Nanobody substitutions against a LysR-family regulatory protein

The target is a regulatory helix-turn-helix LysR family protein from Gammaproteobacteria. The structures described here, and every gain, loss or neutral effect, are computer predictions rather than measurements.

Target sequence: MQSSTFGQLNIFHAIVAAGSIIGASRLLGIASPSISQALKLLEQHIGLPLFQRSTRKMTLTEAGQRLYDDTKYLVSSLDYALEGVKALKEQPPVRCG

Starting nanobody, the first baseline, with each chain numbered sequentially: QVQLQESGGGLVQPGGSLRLSCAASGLISRFVIMSWYRQAPGKERELVATTGRYTDNAQYADSVKGRFTISRDNAKNTVSLQMNSLKPEDTAVYYCNLEQFVVGRSTDYWGQGTQVTVSS

This is the structural model for those sequences.
């Protein structure tokens, strides 16, 4: 299963927020193996690991920290924009008069 | 920090419907889990419905599946619970819960609860 780079970035940010693959699974409603695969694909695309392999905890590498810092505003802004458009579906019927 | 205000509880006859709402205010990240719990007198608080960011992956207690629907408005930080085909055993205080994740740690926030009473 493949996901878009934006989808992979969103999963990366969820892992950072939750501190674990399992926690990211809860946040997004995505099975843990799919989260692991999305992370692998993102790392392959970038060419560098984003989390340290030698630790039990999900600790960011230098590349991971740089990616997190450089994309956190961009990802949240895009997500906010998408949610704002989706909120139009919840508006009551037009009743201006 | 984060404050939760439930509304929509009340008295209803068996087979009736209610819609609970919970408005969250404060500094709320986009990585939160929102849930509804309930507690009947003399019983432990139990999970009723829970959802992450996307409600199409919501989970429900077996006792409410097919009757209750959780929905979430991420732009307004509001979660709702549509309760249909209500039964006396659904009588409880319903609580809104928000679990906020910040870099490997989470904090739970709770509302004060809203009473739902289903009586014949």
């Amino acid at each position: 299963m493949q996901s878009s780079t934006f989808g992979q970035l969103n999963i990366f940010h969820a892992i950072v927020a939750a501190g674990s693959i399992i926690g990211a699974s809860r946040l997004l409603g995505i099975a843990s193996p799919s989260i692991s695969q999305a992370l692998k694909l993102l790392e392959q695309h970038i060419g560098l690991p984003l989390f340290q392999r030698s630790t039990r905890k999900m600790t960011l590498t230098e590349a991971g920290q740089r990616l997190y810092d450089d994309t956190k505003y961009l990802v949240s802004s895009l997500d906010y924009a998408l949610e704002g458009v989706k909120a139009l579906k919840e508006q009551p019927p037009v009743r201006c008069g | 920090q984060v404050q939760l205000q439930e509304s929509g509880g009340g008295l209803v006859q068996p087979g009736g419907s209610l819609r609970l709402s919970c408005a969250a205010s404060g500094l709320i990240s986009r990585f939160v889990i929102m849930s509804w719990y309930r507690q009947a007198p003399g019983k432990e608080r139990e999970l009723v419905a829970t959802t992450g960011r996307y409600t199409d992956n919501a989970q429900y207690a077996d006792s409410v599946k097919g009757r209750f629907t959780i929905s979430r408005d991420n732009a307004k930080n509001t979660v709702s619970l549509q309760m249909n085909s209500l039964k006396p055993e659904d009588t409880a205080v319903y609580y809104c819960n928000l679990e906020q994740f910040v870099v490997g740690r989470s904090t739970d926030y709770w509302g004060q609860g809203t009473q739902v009473t289903v009586s014949s």

1. Candidate 1 carried Phe101Gln, in CDR3, and was predicted to impair binding severely. In the baseline, Phe101 rested against the target's Ala17, Ala18 and Leu27, a small hydrophobic patch. With glutamine the model found no arrangement it could trust, so no replacement contacts can be described. A likely reason is that a polar amide is a poor substitute for an aromatic ring on such a greasy surface. The baseline was unchanged.

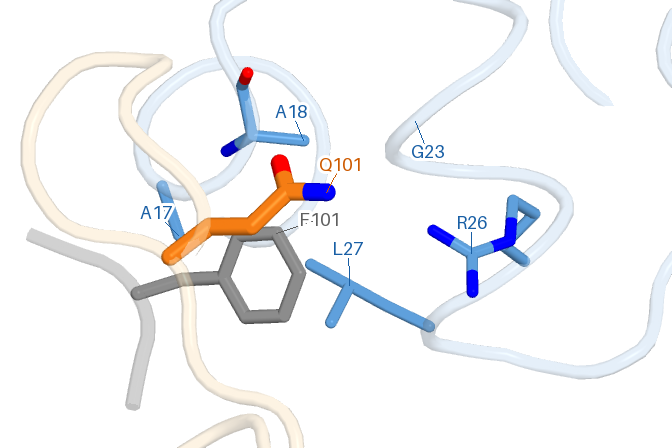
Close-up of Phe101Gln (old side chain gray, new one orange) with target residues Ala17, Ala18, Arg26 and Leu27 in blue. Throughout, dashed lines are the polar contacts of just the one model drawn; the discussion ignores those that don't recur across predictions.

2. Candidate 2 carried Phe101Tyr at the same position, and the model expected it to bind about as well as the baseline. Tyr101 kept the contacts with the target's Ala17, Ala18 and Leu27 and added a hydrogen bond to Arg26, while the backbone of the binder's Gly104 gained one with Val16. Tyrosine probably fitted because it preserves the aromatic ring, but the extra hydrogen bonds brought no predicted advantage. The substitution was not carried forward.

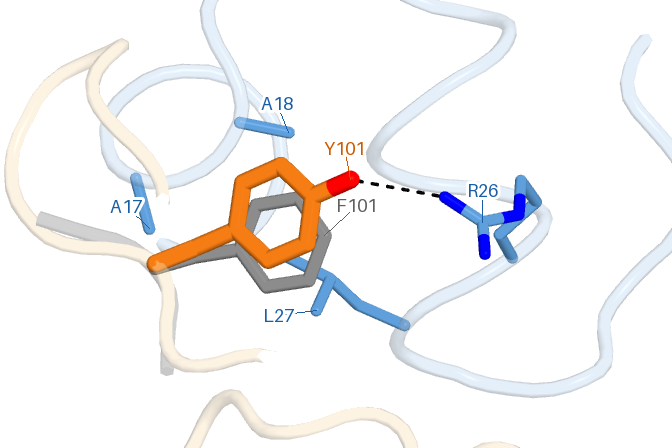
Close-up of Phe101Tyr with target residues Ala17, Ala18, Arg26 and Leu27.

3. Candidate 3 combined Asn57Tyr in CDR2 with Glu99Arg in CDR3, and was far less likely to bind, by the model. The baseline's Asn57 side chain had hydrogen-bonded to the backbone of the target's Gly29, and Glu99 had formed a salt bridge with Arg26. Neither new residue could be placed with confidence. Arg99 would bring a positive charge towards the positively charged Arg26, which may have contributed, but the two substitutions were not separated. The starting design remained the baseline.

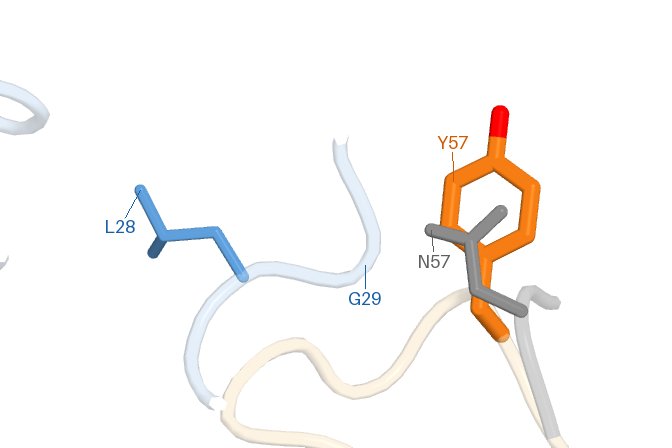
Close-up of Asn57Tyr, laid onto the earlier design's pose, with target residues Leu28 and Gly29.

4. Candidate 4 combined Thr55Gly + Asn57Leu, both in CDR2, and was predicted to improve binding. Thr55 had made no steady contact; Gly55 lay loosely near the target's Leu28 and Gly29. Leu57 gave up the hydrogen bond to Gly29's backbone but nestled against Gly29, Ile30 and Ala31. The backbone of Tyr54 gained a hydrogen bond with Leu28, while that of Val103 lost one with Ala17. Glycine's lack of a side chain may have let the loop sit closer, though the gain cannot be divided between the two. Both substitutions were carried into the new baseline.

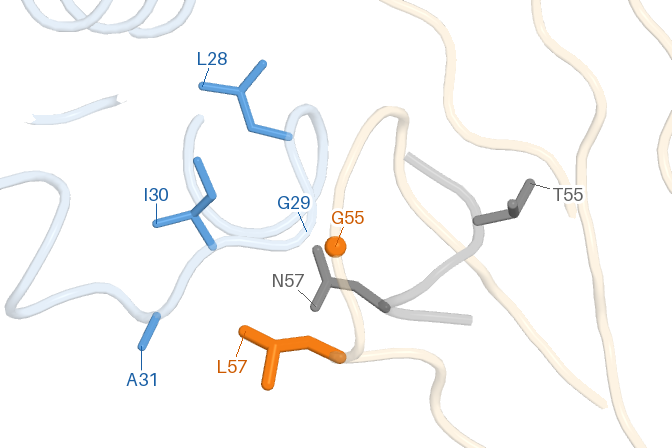
Close-up of Thr55Gly + Asn57Leu with target residues Leu28, Gly29, Ile30 and Ala31.

5. Candidate 5 combined Arg53Tyr + Leu57Asn, again in CDR2, and was expected to hurt binding. Arg53 had formed a salt bridge with the target's Asp79 and touched Leu28 and Glu83; Tyr53 kept only the backbone hydrogen bond with Leu27. Asn57 recovered its side-chain hydrogen bond to the backbone of Gly29 but lost contact with Ile30 and Ala31. Tyr54's backbone bond with Leu28 disappeared as Val103's with Ala17 returned. The missing positive charge opposite Asp79 is a plausible cause, although Leu57Asn changed too. The baseline stayed in place.

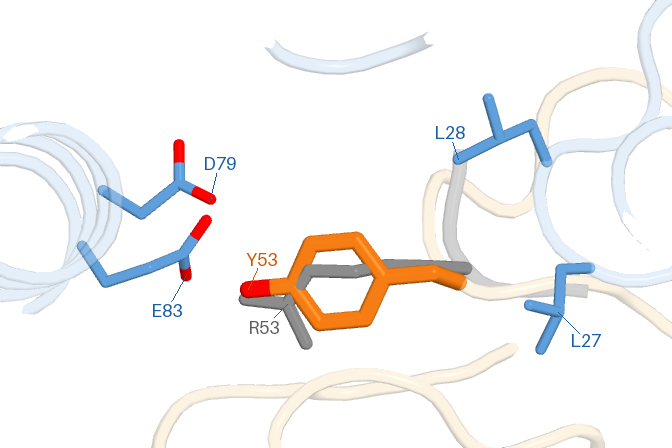
Close-up of Arg53Tyr with target residues Leu27, Leu28, Asp79 and Glu83.

6. Candidate 6 combined Gly52Ser + Tyr54Lys in CDR2, and the modelled interface deteriorated. Ser52 gained a side-chain hydrogen bond to the backbone of the target's Leu27, and Lys54 formed a salt bridge with Asp79. In exchange, Tyr54's contact and backbone hydrogen bond with Leu28 were lost, and Arg53 lost both its salt bridge with Asp79 and its backbone bond with Leu27. Lys54 may have competed with Arg53 for the same acidic residue. Neither substitution was kept.

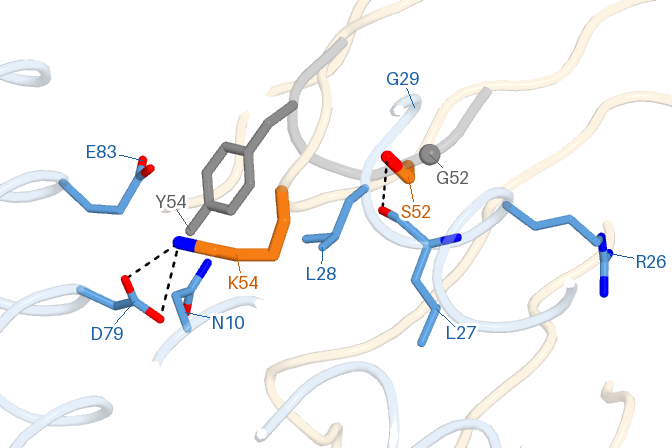
Close-up of Gly52Ser + Tyr54Lys with target residues Asn10, Arg26, Leu27, Leu28, Gly29, Asp79 and Glu83.

7. Candidate 7 combined Val32Pro in CDR1 with Gly52Leu + Arg53His + Tyr54Trp in CDR2, and was predicted to impair binding severely. The baseline had relied here on Arg53, paired with the target's Asp79, and on Tyr54, which lay against Leu28; Val32 and Gly52 made only slight contact. None of the four replacements settled into a dependable position. Histidine, largely uncharged at neutral pH, would be a weaker partner for Asp79, but with four changes at once no single cause can be named. The baseline was retained.

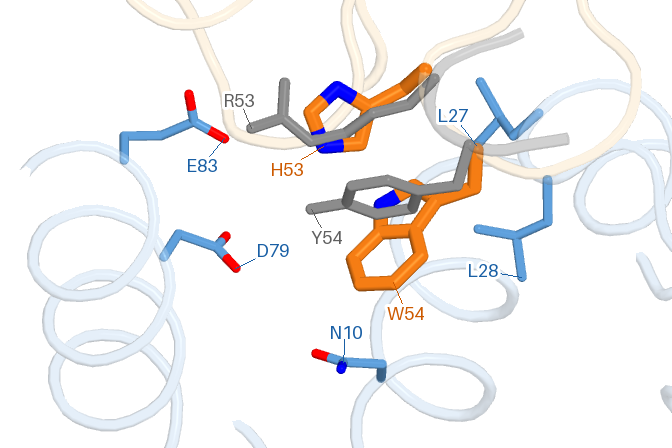
Close-up of Arg53His + Tyr54Trp with target residues Asn10, Leu27, Leu28, Asp79 and Glu83.

8. Candidate 8 combined Arg30Lys in CDR1 with Arg53Lys in CDR2, and was less likely to bind, by the model. Lys30 preserved the hydrogen bond to the target's Asn10 and the salt bridge with Asp79, but exchanged contact with Ser76 for contact with Val75. Lys53 kept its backbone hydrogen bond with Leu27 and lost the salt bridge with Asp79, along with the contacts to Leu28 and Glu83. Lysine carries the same charge on a slimmer end group, which probably engages fewer neighbours at once. Both arginines stayed in the baseline.

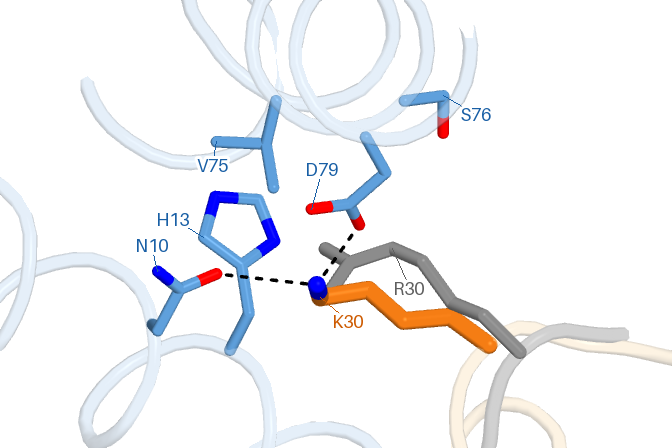
Close-up of Arg30Lys with target residues Asn10, His13, Val75, Ser76 and Asp79.

9. Candidate 9 combined Arg30Ile in CDR1 with Tyr54Leu in CDR2, and was expected to hurt binding. Ile30 touched the target's Asp79 and Tyr80 but lost the hydrogen bond to Asn10 and the salt bridge with Asp79. Leu54 kept the backbone hydrogen bond and contact with Leu28, and also reached Ile30 of the target. The likelier weakness was therefore position 30, where isoleucine has no charge to offer Asp79, although the pair was not tested separately. The baseline did not change.

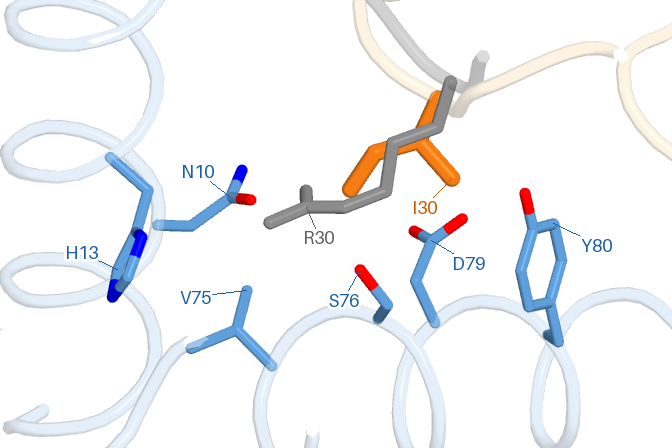
Close-up of Arg30Ile with target residues Asn10, His13, Val75, Ser76, Asp79 and Tyr80.

10. Candidate 10 combined Arg30Leu in CDR1, Gly52Ala + Tyr54Val in CDR2 and Glu99Asp in CDR3, and the modelled interface deteriorated badly. Two salt bridges were at stake: Arg30 with the target's Asp79, and Glu99 with Arg26. Tyr54's contact with Leu28 was also exposed to change. The model gave no reliable placement for any of the new residues. Uncharged Leu30 could not have replaced the first salt bridge, but the separate contributions remain unknown. Nothing was carried forward.

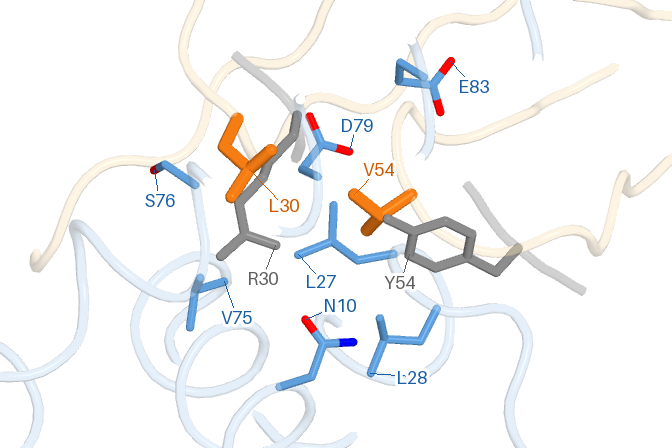
Close-up of Arg30Leu + Tyr54Val with target residues Asn10, Leu27, Leu28, Val75, Ser76, Asp79 and Glu83.

11. Candidate 11 combined Asp56Ser in CDR2 with Phe101Tyr + Val102Glu + Val103Gly in CDR3, and was predicted to improve binding. Ser56 formed a side-chain hydrogen bond to the backbone of the target's Gly29, where Asp56 had made only passing contact. Tyr101 stayed against Ala17 and Leu27 and gained a hydrogen bond to Arg26, but left Ala18. Glu102 and Gly103 touched the target only lightly. The added polar contacts may have helped; Phe101Tyr alone had been neutral in the starting design, so it cannot simply be given the credit. All four substitutions entered the new baseline.

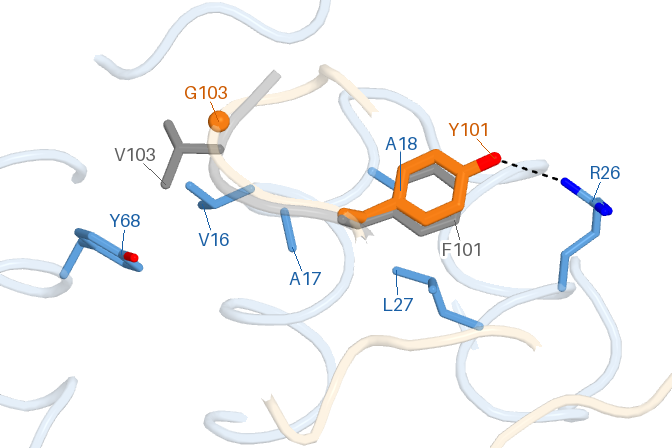
Close-up of Phe101Tyr + Val103Gly with target residues Val16, Ala17, Ala18, Arg26, Leu27 and Tyr68.

12. Candidate 12 combined Tyr101Leu + Gly104Arg, both in CDR3, and was far less likely to bind, by the model. Leu101 touched the target's Ala18 and Leu27 but lost Ala17 and the hydrogen bond to Arg26. Arg104 lost the backbone hydrogen bond that Gly104 had made with Ala17, leaving only light contacts with Val16, Ala17, Gly19 and Met58. The bulk of arginine probably disturbed a close backbone approach that glycine allowed, though Tyr101Leu may also have contributed. The baseline was kept.

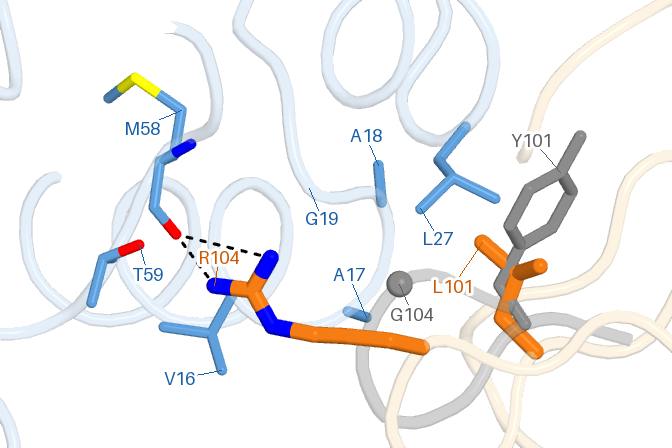
Close-up of Tyr101Leu + Gly104Arg with target residues Val16, Ala17, Ala18, Gly19, Leu27, Met58 and Thr59.

13. Candidate 13 combined Tyr54Asn + Leu57Asn in CDR2, and was predicted to bind about as well as the baseline. Asn54 lost Tyr54's backbone hydrogen bond with the target's Leu28 and its contacts with Leu28 and Ile30. Asn57 left Ile30 but gained a side-chain hydrogen bond to the backbone of Arg26, while Ser56 lost its bond to Gly29. The polar gain at 57 may have offset the smaller side chain at 54. Neither substitution was adopted.

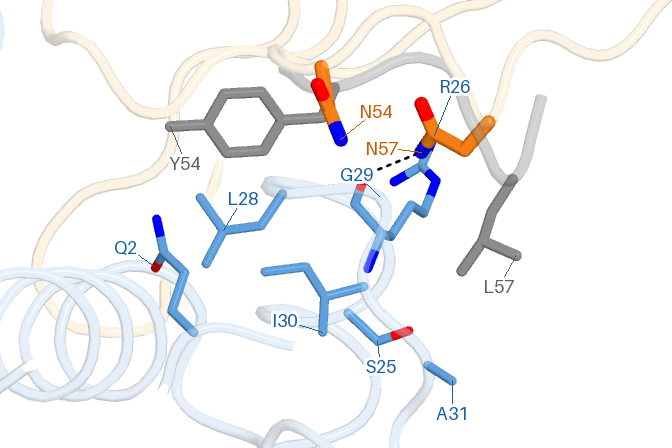
Close-up of Tyr54Asn + Leu57Asn with target residues including Ser25, Arg26, Leu28, Gly29, Ile30 and Ala31.

14. Candidate 14 combined Phe31Tyr in CDR1 with Arg53Gln in CDR2, and was predicted to impair binding severely. Tyr31 kept all of Phe31's contacts with the target's His13, Ala14, Ala17 and Leu27. Gln53 retained the backbone hydrogen bond with Leu27 but lost the salt bridge with Asp79, and Tyr54's backbone bond with Leu28 vanished as well. Glutamine's lack of charge is the more visible explanation, without excluding a cost from Tyr31. The baseline kept Phe31 and Arg53.

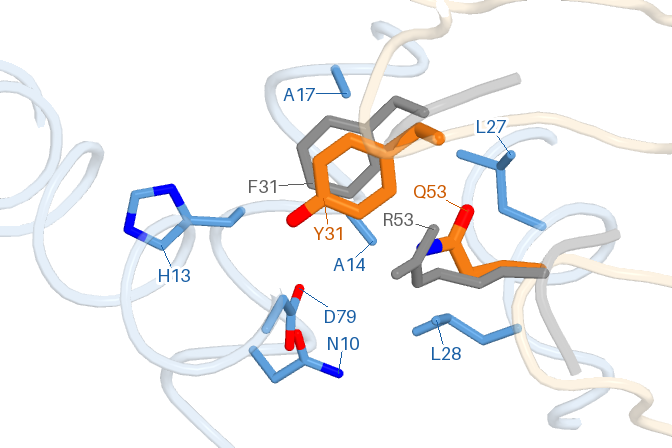
Close-up of Phe31Tyr + Arg53Gln with target residues Asn10, His13, Ala14, Ala17, Leu27, Leu28 and Asp79.

15. Candidate 15 combined Ile28Leu + Ile33Val in CDR1, and was expected neither to help nor to hurt. Residue 28 grazed the target's Tyr80 before and after, and residue 33 remained against Arg26 and Leu27. Elsewhere, Tyr101 shifted its contact from Ala17 to Ala18. All the side chains involved are aliphatic and similar in size, which probably explains the small effect. The baseline kept both isoleucines.

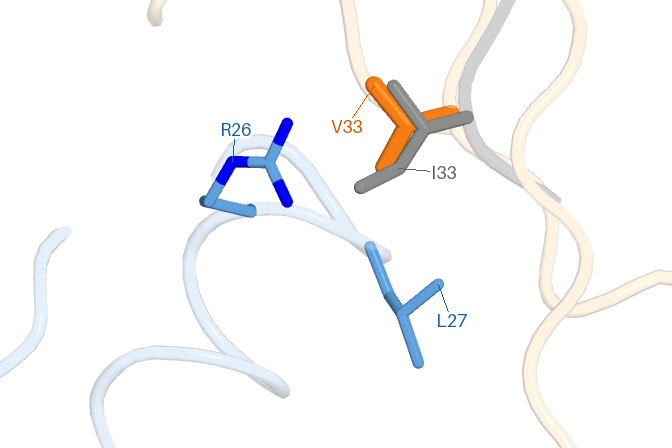
Close-up of Ile33Val with target residues Arg26 and Leu27.

16. Candidate 16 combined Gln100Glu + Ser106Lys in CDR3, and the modelled interface improved. Neither position made steady contact with the target before or after substitution. Elsewhere, Phe31 gained contact with the target's Leu28, and Gly104's backbone gained a hydrogen bond with Val16. These distant shifts do not show why the two new charges helped, so the result remains unexplained. Both substitutions joined the baseline.

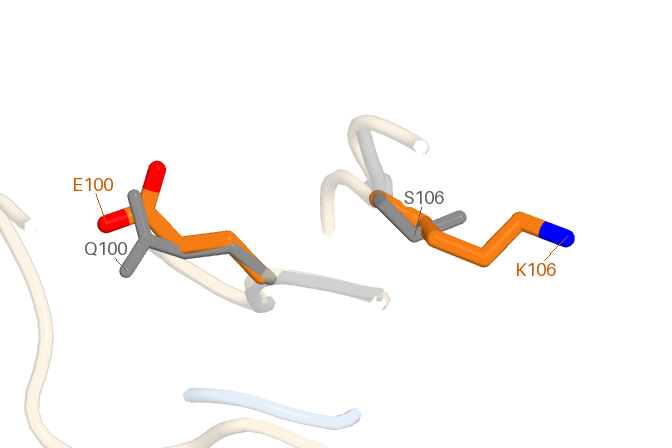
Close-up of Gln100Glu + Ser106Lys, with no target residue close enough to be drawn.

17. Candidate 17 carried Leu57Asn alone, in CDR2, and was more likely to bind, by the model. Asn57 lost contact with the target's Ile30, stayed against Gly29 and formed a side-chain hydrogen bond to the backbone of Arg26. Tyr54 gained contacts with Asp79 and Glu83 but lost its backbone bond with Leu28, and Tyr101 also reached Ala18. Asparagine's polar side chain probably suited the exposed loop backbone better than leucine could. As the only change, it can be credited with this predicted gain, and it was carried forward.

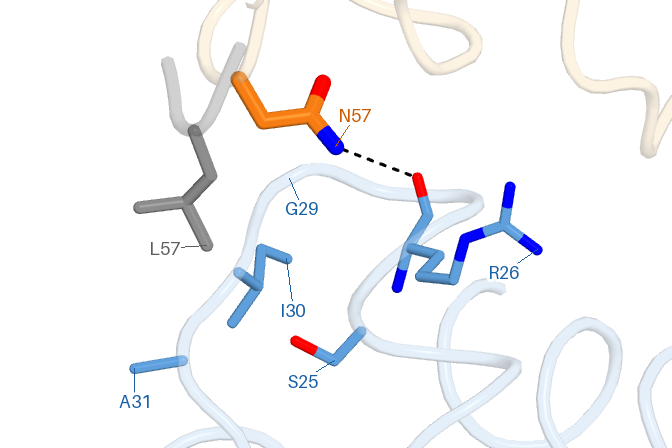
Close-up of Leu57Asn with target residues Ser25, Arg26, Gly29, Ile30 and Ala31.

Candidate 17 was the best design overall, predicted to bind far better than the starting nanobody. It carried Thr55Gly, Asp56Ser, Gln100Glu, Phe101Tyr, Val102Glu, Val103Gly and Ser106Lys, with Asn57 restored.

Final design: QVQLQESGGGLVQPGGSLRLSCAASGLISRFVIMSWYRQAPGKERELVATTGRYGSNAQYADSVKGRFTISRDNAKNTVSLQMNSLKPEDTAVYYCNLEEYEGGRKTDYWGQGTQVTVSS

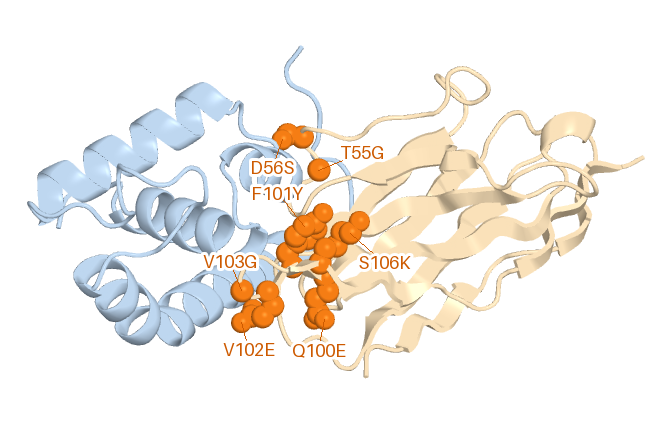
The whole final complex, target pale blue and binder pale orange, with the side chains that differ from the start shown as orange spheres.

What the predictions favor is a hydrophobic centre flanked by well-placed charges. At 101, they favor an aromatic ring against Ala17 and Leu27: phenylalanine and tyrosine were equivalent in the starting design, while glutamine alone was severely damaging. Phe31 and an aliphatic residue at 33 extend this greasy surface.

Arginines at 30 and 53 suit Asp79. Every replacement tried there, even lysine, belonged to a losing candidate, though always alongside other changes. Glu99 faces Arg26; both reversing its charge and shortening it appeared in severely impaired combinations.

Position 57 favors asparagine, which can hydrogen-bond to the loop backbone around Arg26 and Gly29. Leucine was part of an earlier gain, but asparagine was better in the later, isolated comparison. Tyr54 is the safer choice beside it, since its replacements never accompanied a predicted gain. Glycines at 52 and 104 also merit keeping, although their substitutions were never tested alone.

Gly55, Ser56 and Gly103 arrived in successful groups, so their individual value is uncertain, as is that of the charges at 100 and 106. The main things to avoid are an uncharged residue at 30 or 53, a positive charge at 99, a non-aromatic residue at 101 and bulk at 104, with the evidence clearest for glutamine at 101.